# Nanobody mutations against an archaeal AsnC family transcriptional regulator

Target sequence: MDDIDKKIVFLLIKNARLSLQDIADKIGVSKATVGNRLKNLEKNAIIDYKARVDFNLFSMDDVIVGLDIMPEKYIDAIEKISRLEFVIELYLTSGDHVAIARIISDKNEVQDKIAMIGRIDGVRKIYPAFVQKIVK

Starting nanobody, numbered sequentially along the chain: EVQLQESGGGLVQAGGSLRLSCAASGRTSSIRFMGWFRQAPGKEREFVAEINLSTGTPYYADSVKGRFTISRDNAKNTVYLQMNSLKPEDTAVYYCAALVLGYAYEYYWGQGTQVTVSS

The two are predicted to dock like this:
């Protein structure tokens, strides 16, 4: 991964709908170079492309959830959490939480979804942060 | 904080029934879910059944669905687990659990009650 690869990635994290030509123009390389680099980046570094959505417009809750999990149960618990369809992002982290999840739910079901995470053996505490507004 | 007291465990023959009770005391106003987990010797604690105290919606593990029924009496801060068609594999210590909503969502646990199903 070099400076060209970094420039491509940082353009895409701001606007993933840029054309190859748009990217080429912005970083000063050929369209063919961008195409080749992007193809390799999509195999090795770019996890996926996702829409960022204001779920309040759909009467849904968008919740960022910190997790406290028993160390001896951690691997098994993470695997089980990852299988929940309403968990759209899951990160293994350091700091105050050993994992952070992002969940999307209809408002009338959000507490039941959080409780589903709580039923997983090894999950000790759940720290929900309800997204009120996406500012950036 | 929240204290949970189980009762109703015991020895029963396969195919029989038991009814467990769990009464909550202390700061019960923040309890939103109550239910039951179980742990057999040498096994992980597993979810059995839980009820949303606000909506009355019950949730069951697949292994007990159709045989066990959870219910609530909010006036008494008590939940009940009716266990029918009991099998030897239902043998475990059954723990009452209450999910308390606050800054963190956290389970509080009872002491456990032994259920033994003989063949």
């Amino acid at each position: 991964m070099d400076d060209i690869d970094k420039k491509i990635v940082f353009l895409l994290i701001k606007n993933a709908r840029l054309s190859l030509q748009d990217i080429a123009d912005k970083i000063g390389v050929s369209k063919a170079t961008v195409g080749n680099r992007l193809k390799n980046l999509e195999k090795n570094a770019i996890i996926d492309y996702k829409a960022r959505v204001d779920f309040n417009l759909f009467s849904m809750d968008d919740v960022i959830v910190g997790l406290d999990i028993m160390p001896e149960k951690y691997i098994d618990a993470i695997e089980k959490i990852s299988r929940l369809e309403f968990v759209i992002e899951l990160y293994l982290t350091s700091g105050d939480h050993v994992a952070i999840a992002r969940i999307i739910s209809d408002k009338n079901e959000v507490q039941d979804k959080i409780a589903m995470i709580g039923r997983i053996d090894g999950v000790r505490k759940i720290y929900p942060a309800f997204v009120q507004k996406i500012v950036k | 904080e929240v204290q949970l007291q189980e009762s109703g465990g015991g020895l029963v023959q396969a195919g029989g029934s038991l009814r467990l009770s769990c009464a909550a005391s202390g700061r019960t106003s923040s309890i939103r879910f109550m239910g039951w987990f179980r742990q057999a010797p040498g096994k992980e604690r597993e979810f059995v059944a839980e009820i949303n105290l606000s909506t009355g919606t019950p949730y069951y593990a697949d292994s007990v669905k159709g045989r066990f029924t959870i219910s609530r009496d909010n006036a008494k801060n008590t939940v009940y687990l009716q266990m029918n068609s009991l099998k030897p594999e239902d043998t475990a210590v059954y723990y009452c659990a209450a999910l308390v909503l606050g800054y963190a969502y956290e389970y509080y646990w009872g002491q456990g009650t032994q259920v033994t199903v003989s063949s």

All structures and mutation effects here come from computation, not from experiment.

## Step 1: glycine 102 to aspartate

Binder Gly102, in CDR3, has no steady target contact. Aspartate is predicted to strengthen binding and enters the template, the best design so far. Asp102 makes no steady contact either, so the effect may be indirect, perhaps through a stiffer loop. Binder Arg32 now meets target Gln111, while binder Tyr105 loses its hydrogen bond to that residue.

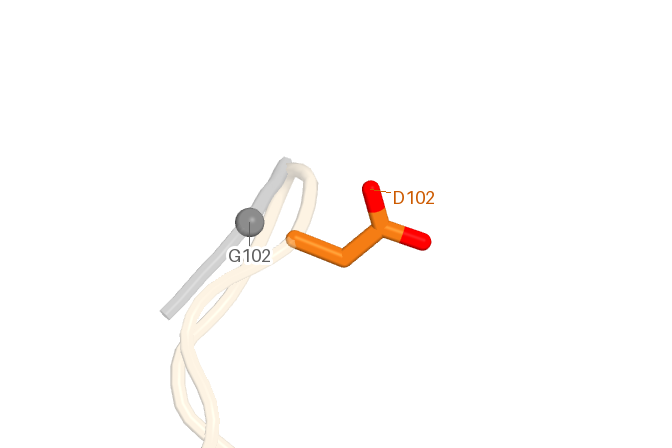
Glycine 102 to aspartate, with the old side chain gray, the new one orange and no target residue (blue in other close-ups) near enough to draw. Dashes in these pictures mark polar contacts in a single prediction; the text follows the consensus of the predictions, so the two can differ.

## Step 2: arginine 32 to serine, alanine 104 to phenylalanine, tyrosine 105 to isoleucine

Binder Arg32 touches target Gln111, and Ala104 touches target Tyr127. Binder Tyr105 lies against target Ile114 and Pro128 and hydrogen-bonds to Ile126, backbone to backbone. The combination is expected to reduce affinity sharply and is dropped. Ser32 loses Gln111, Phe104 adds Lys125, and Ile105 keeps the tyrosine's partners. Losing the ring at 105 may matter, but no single mutation can be blamed.

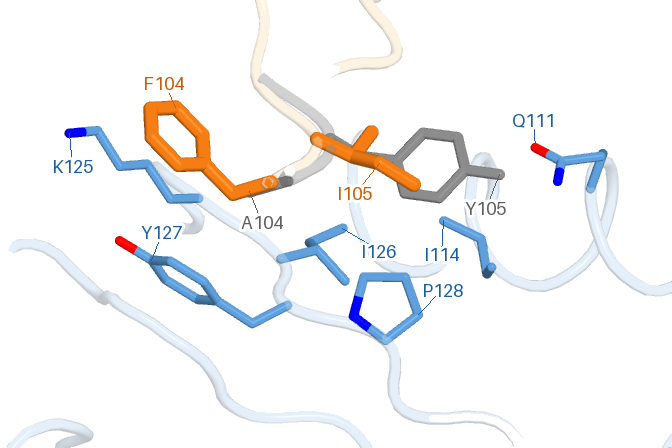
Tyrosine 105 to isoleucine and alanine 104 to phenylalanine, with target Ile114, Lys125, Tyr127 and Pro128.

## Step 3: leucine 99 to phenylalanine

Binder Leu99, in CDR3, rests against target Ala115. Weaker binding is predicted, so leucine stays. Phe99 also reaches target Ile114, but binder Arg32 loses target Gln111 and binder Tyr59 loses target Arg119. In these surroundings, the ring may unsettle its neighbors.

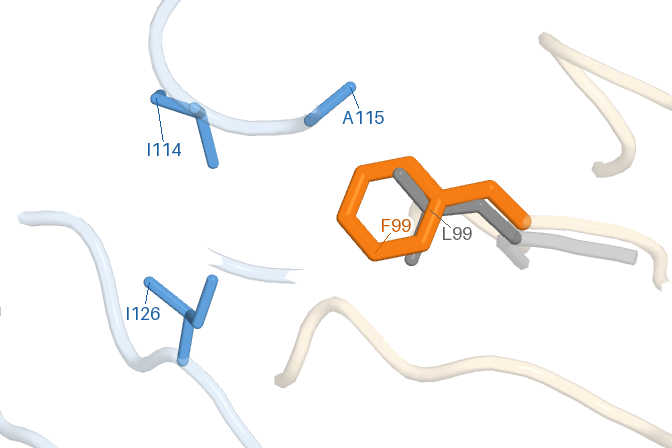
Leucine 99 to phenylalanine, with target Ile114, Ala115 and Ile126.

## Step 4: tyrosine 105 to methionine

Binder Tyr105 bridges helical Ile114 and strand residues Ile126 and Pro128 of the target. Methionine is expected to reduce affinity greatly and is not kept. The complex can no longer be modelled reliably. Both replacements tried here lack a ring, suggesting that this site needs a flat aromatic group rather than just a hydrophobic one.

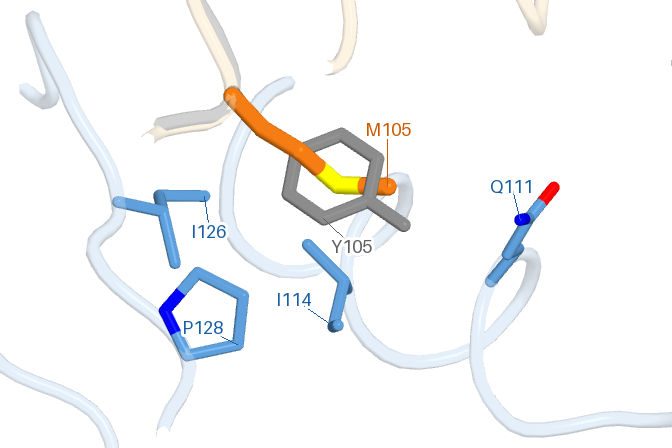
Tyrosine 105 to methionine, with target Gln111, Ile114, Ile126 and Pro128.

## Step 5: serine 30 to leucine

Binder Ser30, in CDR1, makes no lasting target contact. Predicted affinity is essentially unchanged, and the template stands. Leu30 also stays clear of the target, which probably explains the indifference.

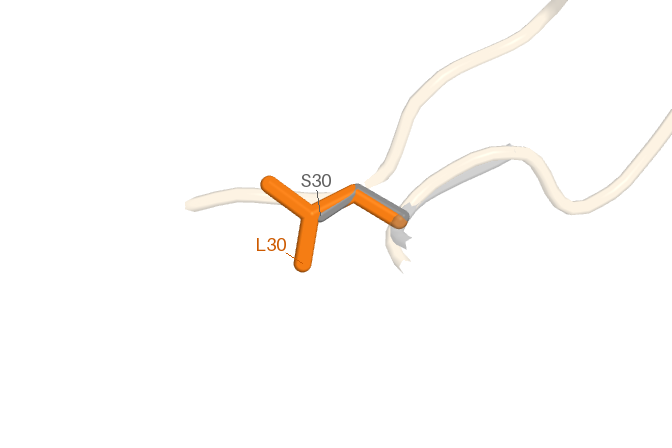
Serine 30 to leucine, with no target residue near enough to draw.

## Step 6: arginine 32 to glutamate

Binder Arg32, in CDR1, leans on target Gln111. Reversing the charge is expected to leave affinity about level, so arginine remains. Glu32 only grazes Gln111, implying that this contact with an uncharged partner contributes little.

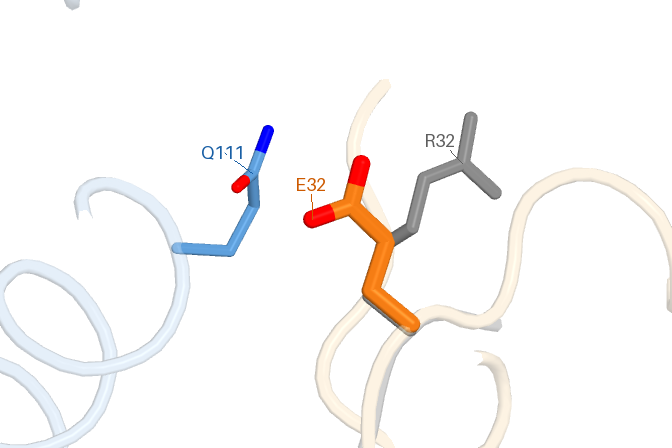
Arginine 32 to glutamate, with target Gln111.

## Step 7: phenylalanine 33 to isoleucine

Binder Phe33, in CDR1, covers Gln111, Asp112 and Ala115 on the target helix. Isoleucine is expected to enhance affinity and joins the template. Ile33 keeps only Gln111, but binder Leu99 gains target Ile114, binder Tyr107 gains target Arg119, and binder Tyr105 hydrogen-bonds to Gln111 again. The smaller side chain may let CDR3 settle closer.

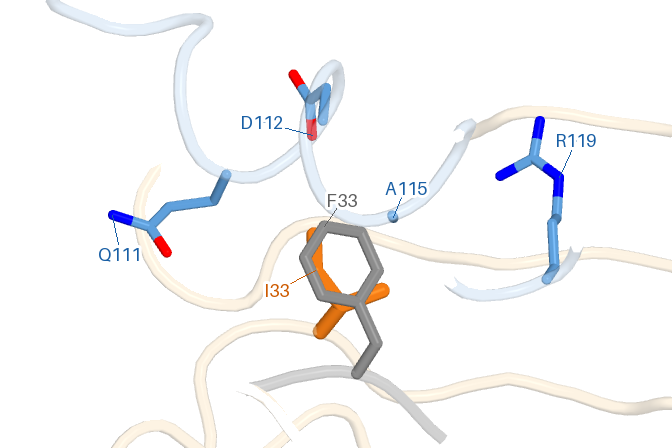
Phenylalanine 33 to isoleucine, with target Gln111, Asp112, Ala115 and Arg119.

## Step 8: isoleucine 33 to methionine, threonine 55 to alanine, leucine 99 to threonine

Binder Ile33 contacts target Gln111, Thr55 brushes target Asn108, and Leu99 meets target Ile114 and Ala115. Together, the mutations are predicted to weaken binding severely and are discarded. No dependable binding geometry emerges. A small, polar threonine may cover Ile114 and Ala115 poorly, though the effects cannot be separated.

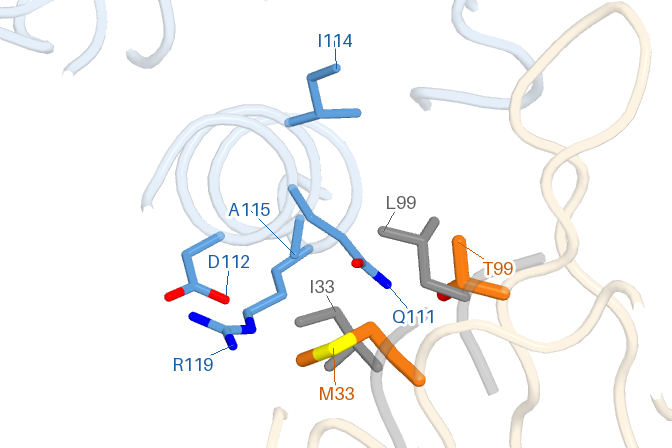
Isoleucine 33 to methionine and leucine 99 to threonine, with target Gln111, Ile114 and Ala115.

## Step 9: glutamate 50 to arginine, tyrosine 103 to aspartate, alanine 104 to tryptophan

Binder Glu50 forms a salt bridge with target Arg119. Binder Tyr103 and Ala104 lie along target Tyr127, with Ala104 also touching Lys125. A steep fall in affinity is expected, and the template is retained. The nanobody's placement becomes uncertain. Arg50 could repel Arg119 and Trp104 could crowd the strand, but neither idea is tested alone.

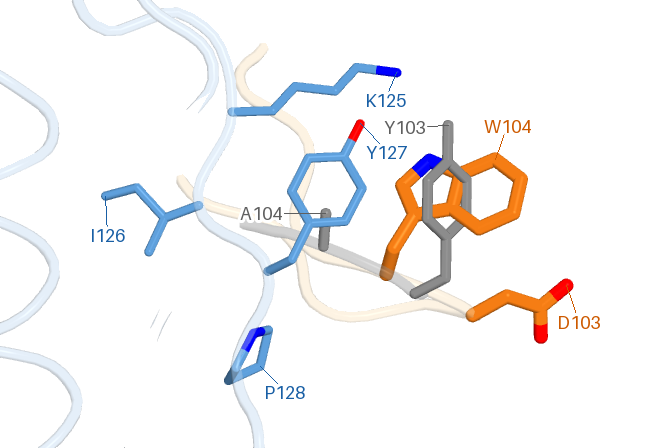
Alanine 104 to tryptophan and tyrosine 103 to aspartate, laid onto the earlier design's pose, with target Lys125 and Tyr127.

## Step 10: threonine 57 to arginine

Binder Thr57, in CDR2, has no steady target partner. Arginine makes little difference to predicted binding and is not adopted. It nevertheless forms salt bridges with target Glu109 and Asp112 and a hydrogen bond to the Asn108 backbone. The cost of shedding water and fixing a long side chain may cancel these gains.

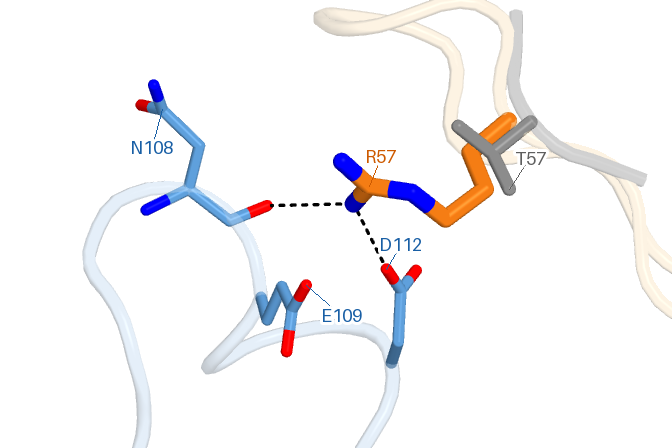
Threonine 57 to arginine, with target Asn108, Glu109 and Asp112.

## Step 11: leucine 99 to phenylalanine

With Ile33 in the template, binder Leu99 touches target Ile114 and Ala115. Phenylalanine is expected to reduce affinity and is set aside. It has the same partners, and binder Leu101 gains target Gln111, but binder Ile33 and Tyr105 both lose that glutamine. Again the cost seems to fall on neighbors.

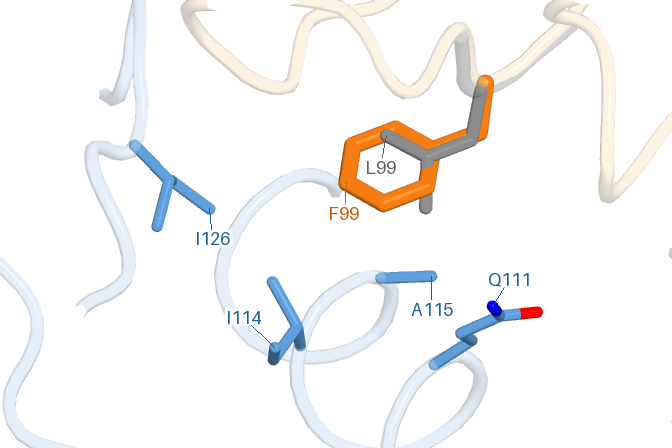
Leucine 99 to phenylalanine, with target Gln111, Ile114 and Ala115.

## Step 12: asparagine 52 to lysine

Binder Asn52, in CDR2, hydrogen-bonds to target Asp112. The prediction for lysine is weaker binding, so asparagine stays. Lys52 forms a salt bridge with Asp112 and a hydrogen bond to the target Asn108 backbone. However, binder Glu50 now sits near the like-charged Asp112, and CDR3 loses Leu99's contact with target Ile114 and Tyr105's bond to target Gln111. These shifts plausibly outweigh the new pairing.

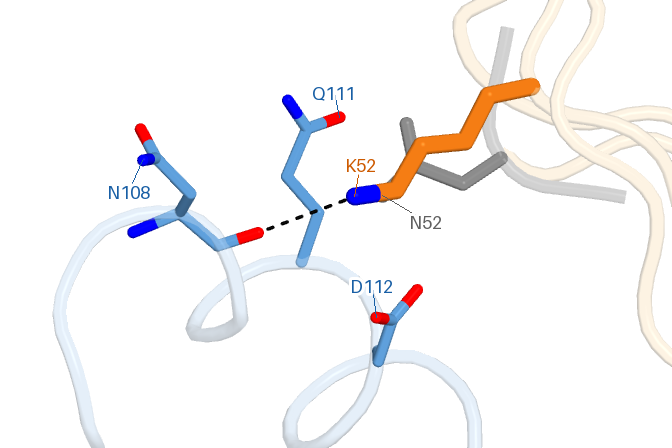
Asparagine 52 to lysine, with target Asn108, Gln111 and Asp112.

## Step 13: alanine 104 to phenylalanine

Binder Ala104 sits against target Lys125 and Tyr127. Expected affinity hardly moves, and alanine is kept. Phe104 touches the same residues, while binder Tyr103 loses Tyr127 and binder Glu106 loses Lys125, so the ring seems merely to take over their roles. This mutation alone does not account for step 2.

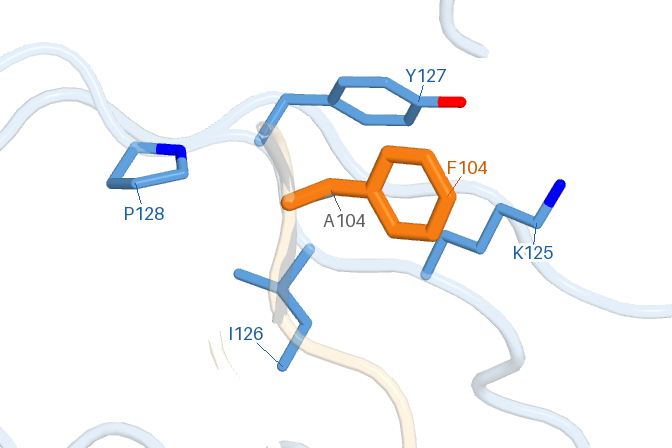
Alanine 104 to phenylalanine, with target Lys125 and Tyr127.

## Step 14: serine 30 to leucine, glutamate 50 to tryptophan, leucine 101 to tyrosine

Binder Ser30 is away from the interface, Glu50 pairs with target Arg119, and Leu101 skims target Pro128. The set is predicted to strengthen binding and becomes the template. Trp50 hydrogen-bonds to target Asp112 and covers Ala115, Met116 and Arg119. Tyr101 settles against Pro128, and binder Tyr107 gains a hydrogen bond to the Ala115 backbone. Leu30 remains out of contact and was neutral alone, so broader aromatic packing probably explains the gain, though the shares of Trp50 and Tyr101 are unknown.

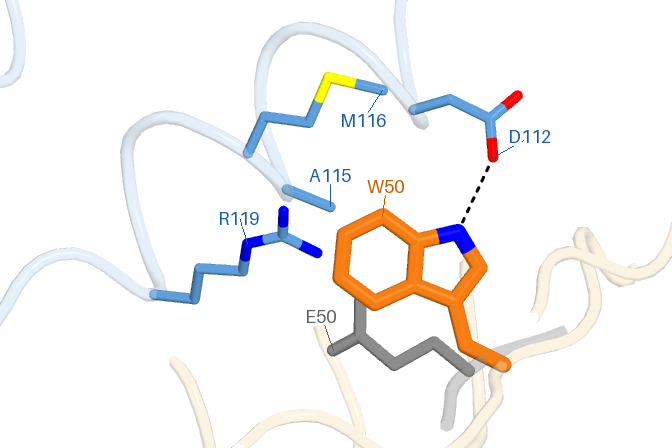
Glutamate 50 to tryptophan, with target Asp112, Ala115, Met116 and Arg119.

## Step 15: tyrosine 103 to glycine

Binder Tyr103 hydrogen-bonds to target Lys125 and rests on Tyr127. Binding is predicted to stay much the same, and the template is unchanged. Gly103 makes only glancing contact with target Tyr127 and Pro128, so the tyrosine's interactions appear dispensable here.

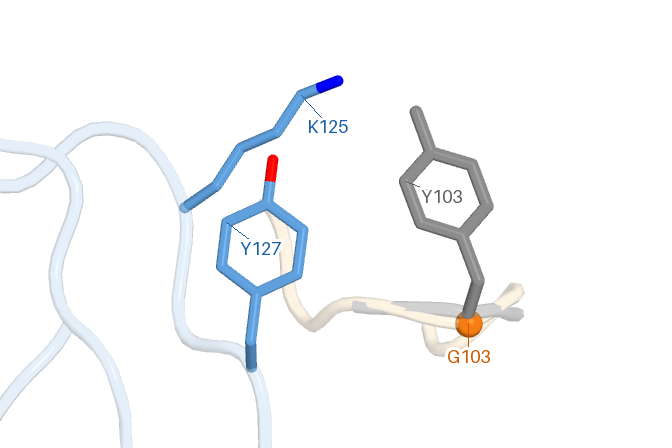
Tyrosine 103 to glycine, with target Lys125 and Tyr127.

## Step 16: leucine 99 to phenylalanine

In this template, binder Leu99 touches only target Ala115. Phenylalanine is expected to have no appreciable effect on affinity and is not carried forward. It adds target Ile114, while binder Arg32 loses target Gln111. The altered surroundings may accommodate the ring better, although the contacts do not show why.

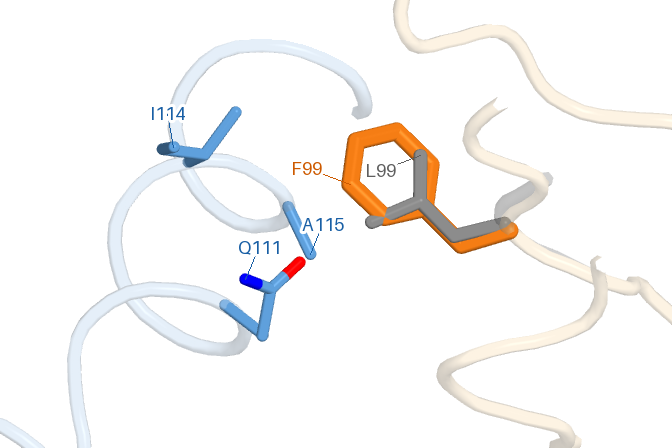
Leucine 99 to phenylalanine, with target Gln111, Ile114 and Ala115.

## Step 17: tyrosine 107 to glycine

Binder Tyr107, in CDR3, lies over target Gly118 and Arg119 and hydrogen-bonds to the Ala115 backbone. Glycine is predicted to weaken binding drastically, so tyrosine stays. No trustworthy model of the complex results. Gly118 has no side chain and probably leaves a flat patch that suits a ring. Glycine in the binder may also loosen the loop.

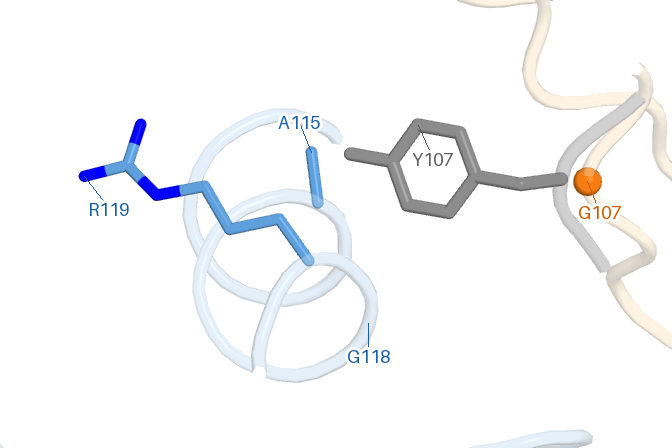
Tyrosine 107 to glycine, laid onto the earlier design's pose, with target Ala115, Gly118 and Arg119.

## The final design and the target's preferences

The best design is the template from step 14, carrying Leu30, Ile33, Trp50, Tyr101 and Asp102. Its interface is confidently modelled, and it is predicted to bind far more strongly than the starting nanobody.

Final sequence: EVQLQESGGGLVQAGGSLRLSCAASGRTSLIRIMGWFRQAPGKEREFVAWINLSTGTPYYADSVKGRFTISRDNAKNTVYLQMNSLKPEDTAVYYCAALVYDYAYEYYWGQGTQVTVSS

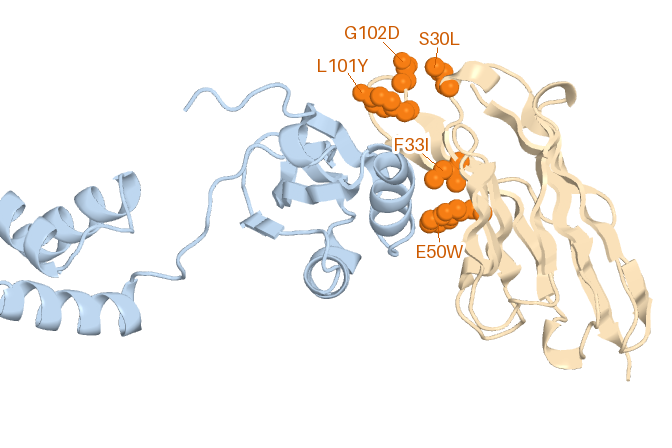
The final complex, with the target pale blue, the binder pale orange and side chains that differ from the start as orange spheres.

The predictions favor aromatic coverage of the target helix from Gln111 to Arg119 and of the adjacent strand. Binder Tyr105 and Tyr107 have the clearest support: the first spans target Ile114 and Pro128 and pairs with the Ile126 backbone, while the second covers Gly118 and Arg119. Trp50 on the helix and Tyr101 on Pro128 are favored jointly, and framework Phe37 and Phe47 also meet Arg119.

Between these rings, the predictions prefer moderate aliphatic side chains, with isoleucine at binder position 33 and leucine at 99. Target Asp112 is served by neutral hydrogen-bond donors, namely binder Trp50, Asn52 and Tyr59. Aspartate is favored over glycine at 102 without any steady contact, and binder positions 30, 32, 57, 103 and 104 tolerate the single mutations tried.

The predictions argue against removing the rings at 105 and 107, against phenylalanine at 33 or 99, and against counting on new salt bridges to Asp112, which bring no expected gain in affinity from either position 52 or 57.